User: The surface in question is a helical face of a bacterial CXXX repeat peptide modification system protein, where a nanobody covers a mix of aromatic, aliphatic and polar side chains.

Target: MNRKILATVTEEERDVVEELYERIYSLKSFIRLLSEKKLEPNEQNFLYKKILNDWYDTKKRYDYWWQNTVQKYNLSKNDIEKLYMDFGKMQIYPID

Starting nanobody: EVQLVESGGGLVQAGGSLRLSCVASGIITDGDLLAWYRQPPGNERDWVATILKDFIDYADSVKGRFTVSRDNAKNTLYLQMNSLEPEDTATYYCWDFFRDIWGQGTLVTVSS

In silico complex, binder last:
């Protein structure tokens, strides 16, 4: 089944966004896990603040990567929230 | 599929109060991490407050003046804003962390 390929990025570009993507999901999963545990209030507040700050910073870098990539590859007419990356093939494709 | 809709913004004099609401079109529970952000005119969106179960935290600039709460039966997040200052003028957004969805925003203008 063929996807509509909008662009193929460089290996360096793929590596950056893949690392950011993986970190975003790992931090989100960790927050969900912590929300299910009974921690001391001070420890809970410290961990949530640390993880959330890291997530926000990572998400900002991820969004910046997509904004720059959309501009570089002339994808401004596409809905950026519906663009995805095939990391193995380094290809950007739309969903829907 | 879930949408967030803010309301309750408006024009208020310094020292006044407003209560913002954010209604979700889907079910929210204590396991959802919900937050308020604000975007002052011409500036970046700034974090205001976060709530997840018993964890509640505020930006230093609003501590003691703003209170976040939620009513899961009404699928609603609230922000009670007291002792408003002109620096609180911004568009206020609610955000659902796990779903990564934002509301459209509600404008709060605080006049001196």
């Amino acid at each position: 089944m063929n996807r509509k390929i909008l662009a193929t990025v460089t290996e360096e570009e793929r590596d950056v966004v893949e690392e950011l993507y993986e970190r975003i999901y790992s931090l989100k999963s960790f927050i969900r896990l912590l929300s299910e545990k009974k921690l001391e209030p001070n420890e809970q507040n410290f961990l949530y603040k640390k993880i959330l700050n890291d997530w926000y910073d990572t998400k900002k870098r991820y969004d910046y990567w997509w904004q720059n990539t959309v501009q570089k590859y002339n994808l401004s007419k596409n809905d950026i929230e519906k663009l995805y990356m095939d990391f193995g093939k380094m290809q950007i494709y739309p969903i829907d | 599929e879930v949408q967030l809709v803010e309301s309750g913004g408006g024009l208020v004099q310094a020292g006044g109060s407003l209560r913002l609401s954010c209604v979700a079109s889907g079910i929210i529970t204590d396991g959802d991490l919900l937050a308020w952000y604000r975007q002052p005119p011409g500036n970046e969106r700034d974090w205001v407050a976060t709530i997840l179960k018993d964890f509640i935290d505020y930006a230093d600039s609003v501590k003691g003046r703003f209170t976040v709460s939620r009513d899961n039966a009404k699928n609603t997040l609230y922000l009670q804003m007291n002792s408003l200052e002109p620096e609180d003028t911004a568009t206020y957004y609610c955000w659902d962390f796990f779903r990564d969805i934002w509301g459209q925003g509600t404008l709060v203008t605080v006049s001196s």

How should I read the results?

Reply: Every structure and effect here is a prediction, with no binding measurements behind it. Numbering runs sequentially along each chain, without an antibody scheme. Each step mutates the template, the best design so far, and is compared with it.

User: The first step is T50Y+F55Y+F97Y. In the binder's CDR2, T50 grazes target L52 and Y56, and F55 lies against target N45, Y48 and K49. In CDR3, F97 rests on target K28, I31, L52 and W55. What happens?

Reply: The variant scores below the template and is dropped. It has no reliable pose, so the loss cannot be traced to any one tyrosine.

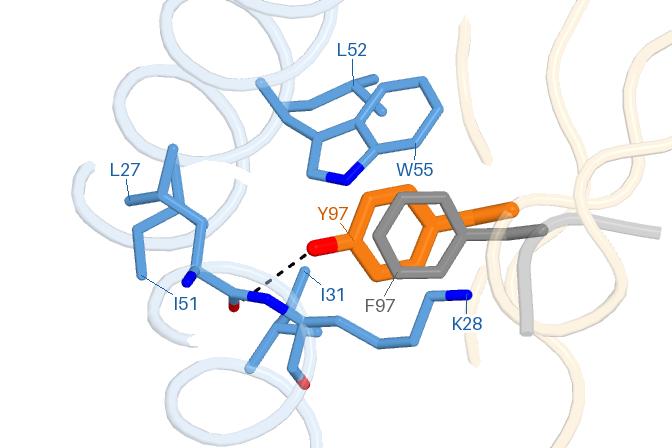
F97Y near target K28, I31, L52 and W55, with the old side chain gray, the new one orange and target residues blue. Throughout, dashed lines are the polar contacts of just the one model drawn; the description keeps to bonds found in a majority of the models.

User: What about F98L? This CDR3 phenylalanine lies against target K28, I31 and R32, and its backbone hydrogen-bonds to K28.

Reply: Predicted affinity falls, and the binder's placement becomes uncertain. Leucine may be too small to span isoleucine and the long lysine and arginine stems as a flat ring does.

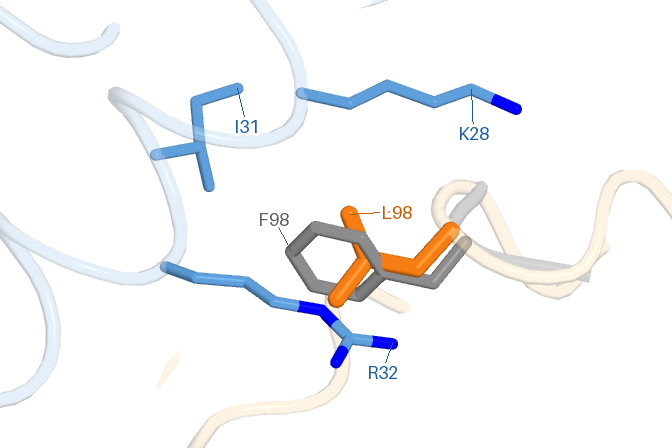
F98L with target K28, I31 and R32.

User: And W95Y, where the CDR3 tryptophan leans on target W55 and Y56?

Reply: The score is about level, so the template stays. Tyrosine only brushes target K59. Losing the aromatic packing costs little, which suggests it is secondary in this pose.

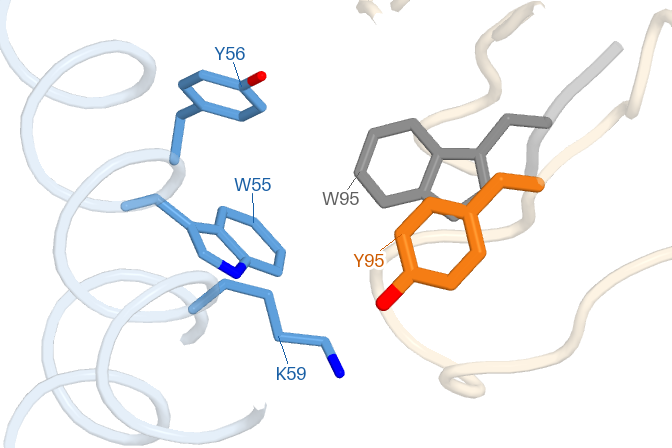
W95Y with target W55, Y56 and K59.

User: Next is F55W, at the binder ring that touches target N45, Y48 and K49.

Reply: The modelled interaction gets stronger, and this becomes the template. Tryptophan packs against target N45, Y48 and L52 and hydrogen-bonds to N45. Its wider ring and hydrogen-bond donor probably suit this partly polar patch.

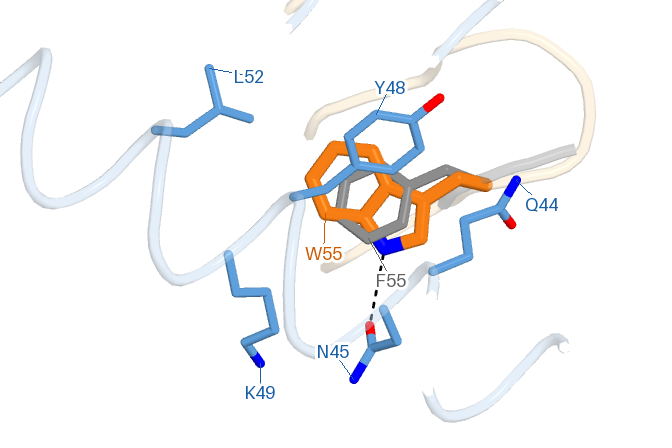
F55W with target Q44, N45, Y48, K49 and L52.

User: The binder's L52, in CDR2, sits against target S35 and Y48. How does L52G fare?

Reply: It scores far below the template, with no dependable pose. Glycine removes the side chain and adds flexibility, so both packing and loop shape may suffer.

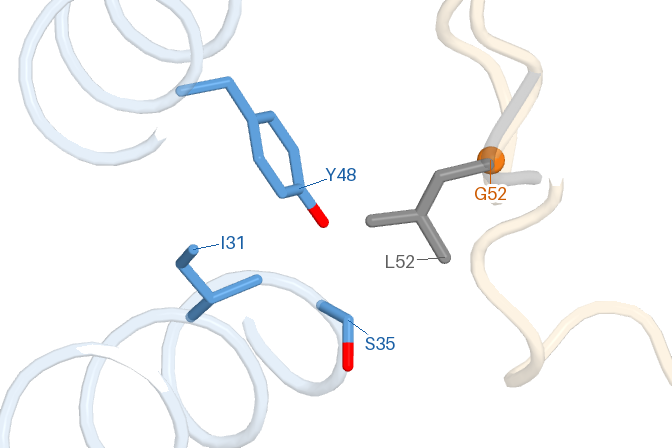
L52G with target I31, S35 and Y48.

User: What does D57P do? That CDR2 aspartate forms a salt bridge with target K49.

Reply: Predicted affinity rises, and the proline is carried forward. It only skims target N45 and K49, but binder W55 now also packs against target Q44. Proline restricts the backbone, and a better-positioned loop may be worth more than the salt bridge.

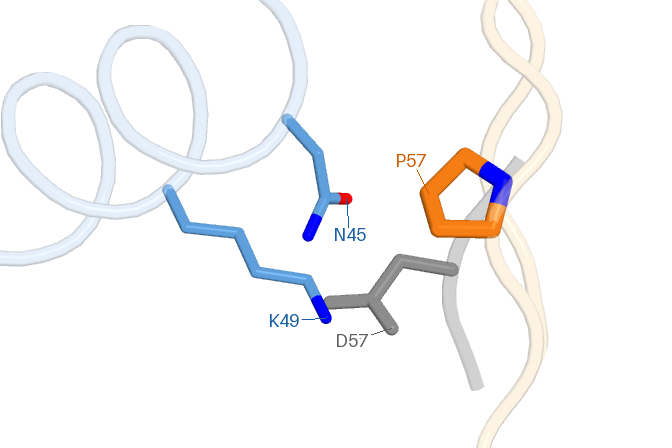
D57P with target N45 and K49.

User: Now F98I, replacing the ring that covers target K28, I31 and R32.

Reply: The modelled interaction gets much weaker. Isoleucine keeps the backbone hydrogen bond and the packing on K28 and R32, but loses I31. A new salt bridge from binder D32 to target R32 does not compensate. As with leucine, an aliphatic side chain seems a poor substitute for the ring.

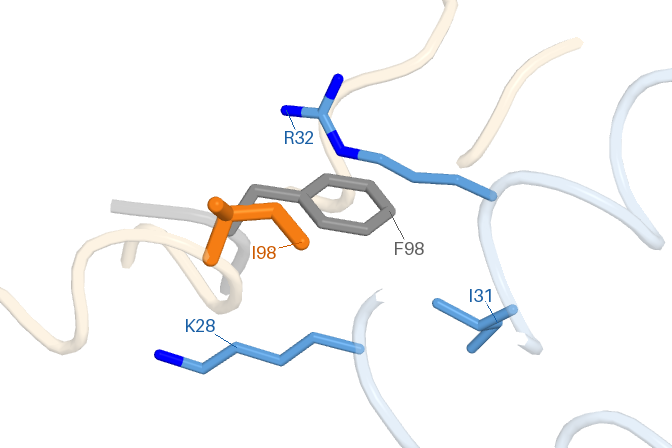
F98I with target K28, I31 and R32.

User: Consider L33F+K53R+F97L. Binder L33, in CDR1, touches target L52. Binder K53 packs against target S35 and hydrogen-bonds to its backbone, while F97 covers target K28, I31, L52 and W55.

Reply: Together they score far below the template. F33 adds contact with target I31, and R53 behaves like the lysine. L97 gains a backbone hydrogen bond to target K28 but packs only on target W55. Binder F98 loses its bond to K28, and binder D54 and W55 let go of target Q44. The reduced packing at 97 is a suspect, though this step cannot isolate it.

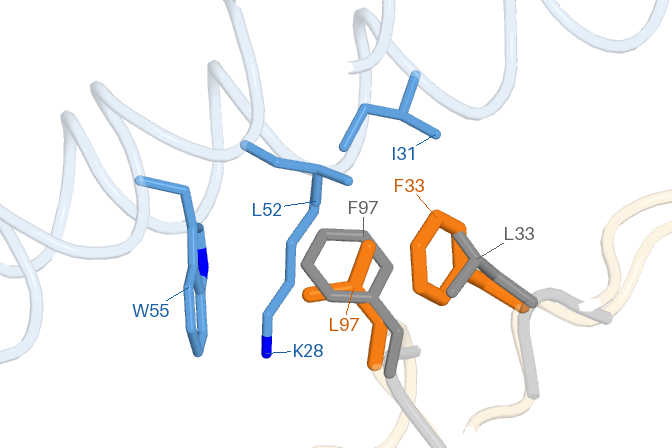
F97L and L33F with target K28, I31, L52 and W55.

User: How about W55F+F97L+F98E? Binder W55 contacts target Q44, N45, Y48 and L52, and the two phenylalanines cover the patch around target K28 and I31.

Reply: Predicted affinity falls sharply, and no pose can be trusted. This undoes the tryptophan's gain and removes both rings. Glutamate might seem suited to target K28 and R32, but it offers little surface for packing against their stems.

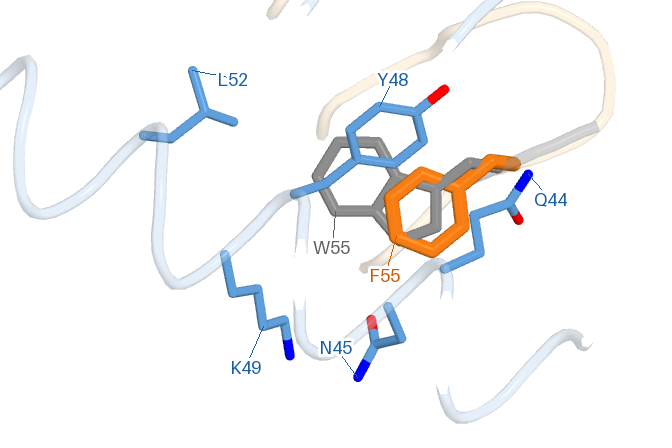
W55F, laid onto the earlier design's pose, with target Q44, N45, Y48, K49 and L52.

User: Y58I changes a CDR2 residue with no lasting target contact. Does it matter?

Reply: The score is essentially unchanged, and the template keeps tyrosine. Isoleucine makes no lasting contact either, which probably explains the indifference.

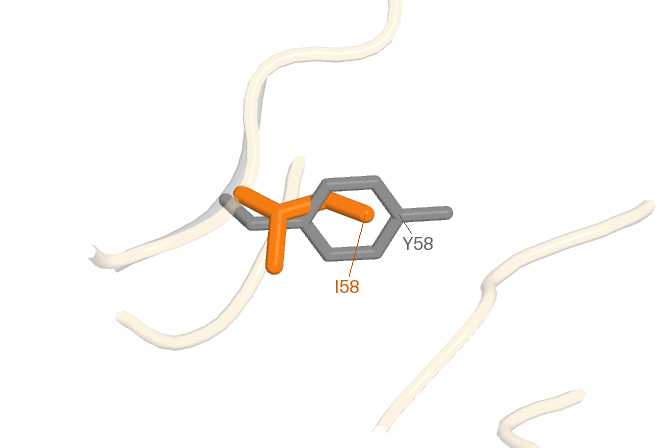
Y58I, with no target residue close enough to draw.

User: Next comes L52D+F97S+D100S. Binder L52 touches target S35 and Y48, F97 sits in the patch around target I31, and D100 in CDR3 grazes target W55 and K59.

Reply: This scores far below the template and leaves the pose unresolved. Replacing two hydrophobic contact residues with small polar ones plausibly removes too much packing, though the mutations' separate effects are unknown.

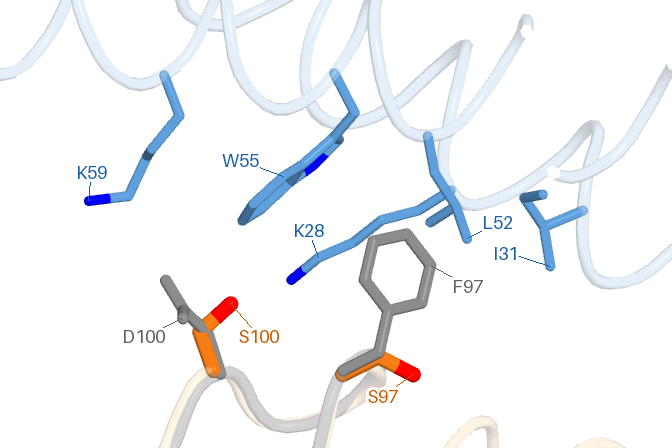
F97S and D100S, laid onto the earlier design's pose, with target K28, I31, L52, W55 and K59.

User: And L33W+L52F+F98D? The binder's L33 meets target L52, its own L52 meets target S35 and Y48, and F98 meets target K28, I31 and R32.

Reply: The modelled interaction is much weaker, with no credible placement. The larger rings may crowd the interface, and aspartate gives up the packing at 98. Any of these could be responsible.

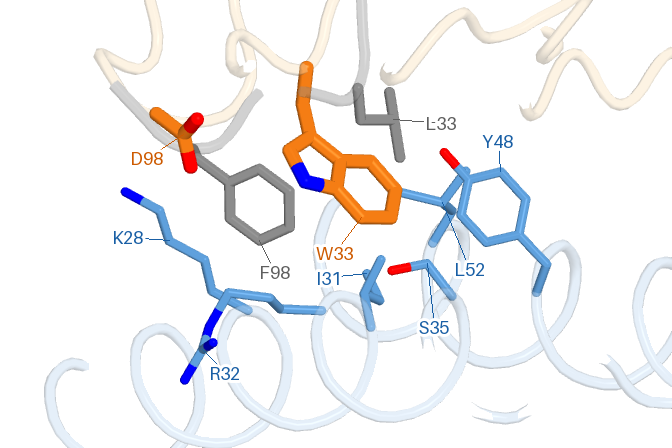
L33W and F98D with target K28, I31, R32, S35, Y48 and L52.

User: What of W55N+I56T+Y58I? Binder W55 packs on target Q44, N45, Y48 and L52 and hydrogen-bonds to N45. Binder I56 and Y58 have no stable contacts.

Reply: Predicted affinity rises, and all three mutations enter the template. The pose shifts. Binder N55 hydrogen-bonds to target Q44, Y48 and the backbone of S35. T56 brushes target Q44, and the I58 backbone bonds to target N45.

Elsewhere, binder L33 gains target I31, while framework residues Y37 and W47 reach target N53 and N45, respectively. Binder L52 leaves target Y48, and binder K53 and D54 lose their hydrogen bonds to target S35 and Q44. A compact amide may let the loop settle against these polar groups, but the credit belongs to the combination. Y58I alone was neutral.

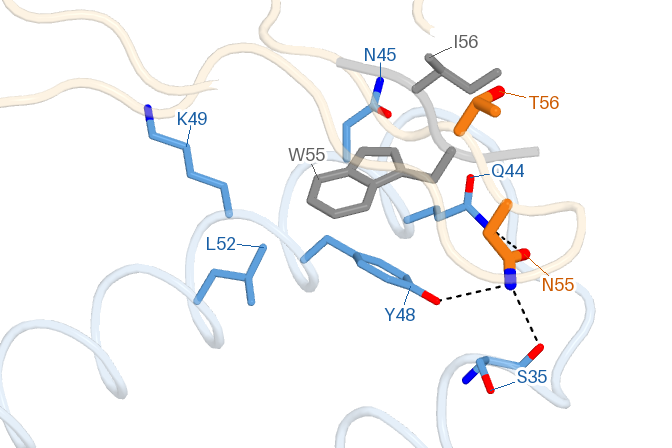
W55N and I56T with target S35, Q44, N45, Y48, K49 and L52.

User: Then G31A+F98L+D100T. Binder G31, in CDR1, grazes target R32, and F98 covers target K28, I31 and R32. Binder D100 now packs on target W55 and forms a salt bridge with K59.

Reply: The variant scores far below the template, and its pose is uncertain. F98L already hurt on its own, and removing the charge opposite target K59 may add to the damage.

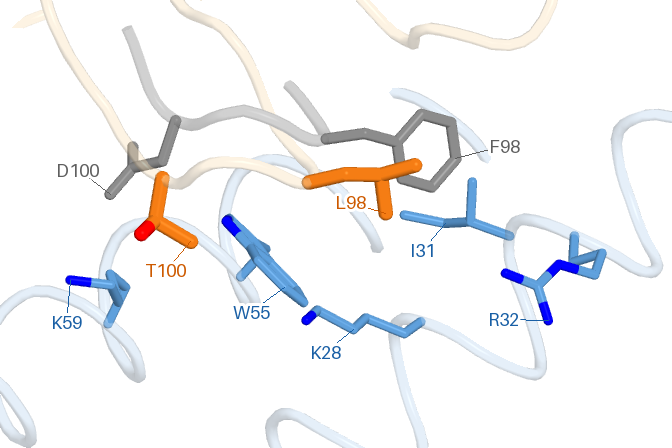
F98L and D100T with target K28, I31, R32, W55 and K59.

User: P57D restores the original aspartate. The binder's proline currently nestles against target Q44, N45 and Y48. What follows?

Reply: Predicted affinity falls steeply, and no pose is well supported. In the shifted arrangement, proline likely supplies both packing and a constrained backbone, which aspartate cannot replace.

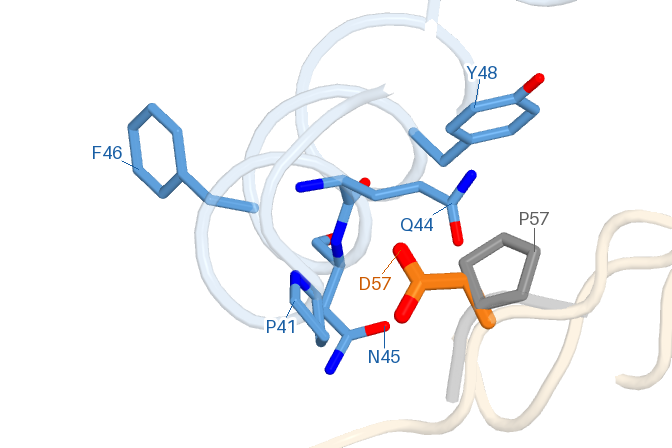
P57D, laid onto the earlier design's pose, with target P41, Q44, N45, F46 and Y48.

User: What about G31S, where the binder's glycine only skirts target R32?

Reply: It scores about the same and is not adopted. Serine makes equally faint contact with R32, so this position appears to lie at the rim of the interface.

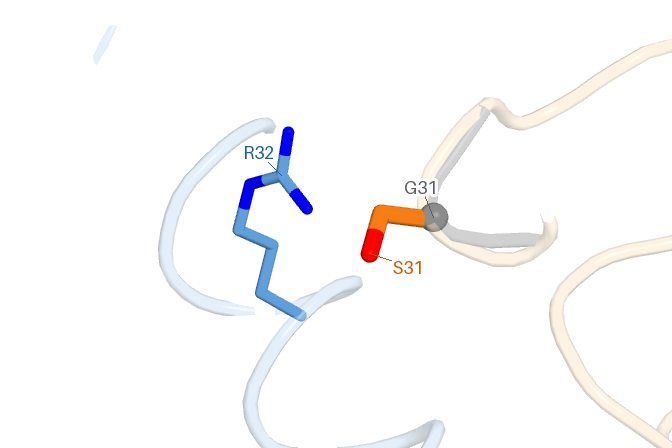
G31S with target R32.

User: Now F97L by itself, at the ring resting on target K28, I31, L52 and W55.

Reply: The modelled interaction gets far weaker. Leucine keeps only target W55. Binder F98 loses its backbone bond to target K28, and binder D100 stops packing on target W55. The framework contacts rearrange: binder Y37 and W47 meet target L52, binder R45 meets target Y56, and W47 leaves target N45. The ring probably bridges this hydrophobic patch and holds CDR3 in place.

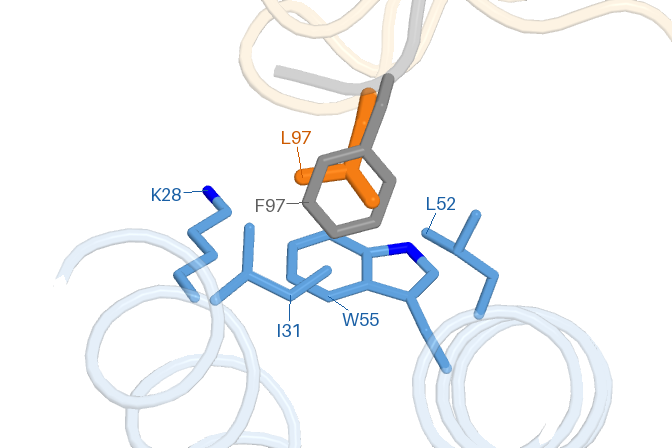
F97L with target K28, I31, L52 and W55.

User: And G31E, putting an acid where the binder's glycine grazes target R32?

Reply: Predicted affinity holds steady, so glycine stays. Despite the opposite charges, glutamate makes only glancing contact with R32 and forms no salt bridge.

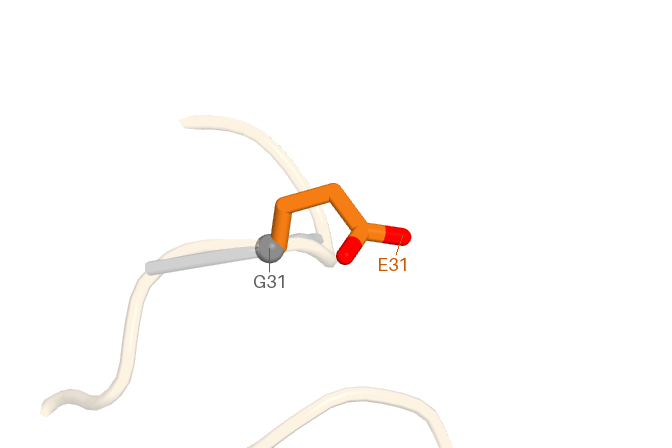
G31E, with no target residue close enough to draw.

User: Which design comes out best overall?

Reply: The one carrying F55N+I56T+D57P+Y58I, all in CDR2. It scores far above the starting nanobody, and its interface is predicted with confidence.

Final nanobody: EVQLVESGGGLVQAGGSLRLSCVASGIITDGDLLAWYRQPPGNERDWVATILKDNTPIADSVKGRFTVSRDNAKNTLYLQMNSLEPEDTATYYCWDFFRDIWGQGTLVTVSS

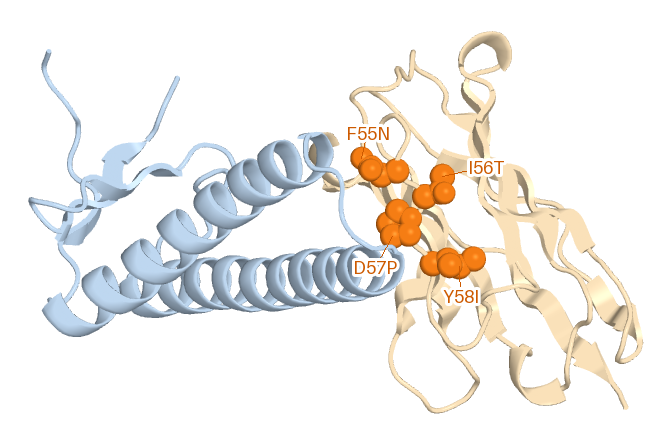
The whole final complex, with the target pale blue, the binder pale orange and side chains that differ from the start as orange spheres.

User: So what does this target want from a binder?

Reply: The predictions favor phenylalanines at binder 97 and 98, covering target I31, L52 and W55 and the stems of K28 and R32. In CDR2, they favor leucine at 52 against target S35 and proline at 57 against target Q44, N45 and Y48. At binder 55, side chains that hydrogen-bond to that polar patch do well: tryptophan in the earlier pose, and asparagine, together with T56 and I58, in the shifted one.

Binder D100 pairs with target K59, and the framework adds contacts, though neither is tested alone. Binder 31 tolerates serine or glutamate without gain, and 95 tolerates tyrosine in the starting pose.

The predictions argue against aliphatic replacements at 97 or 98, glycine at 52 and a return to aspartate at 57. Acids at 98 appear only in combinations that score poorly, so nearby positive charges look like a weak reason to give up a well-packed ring.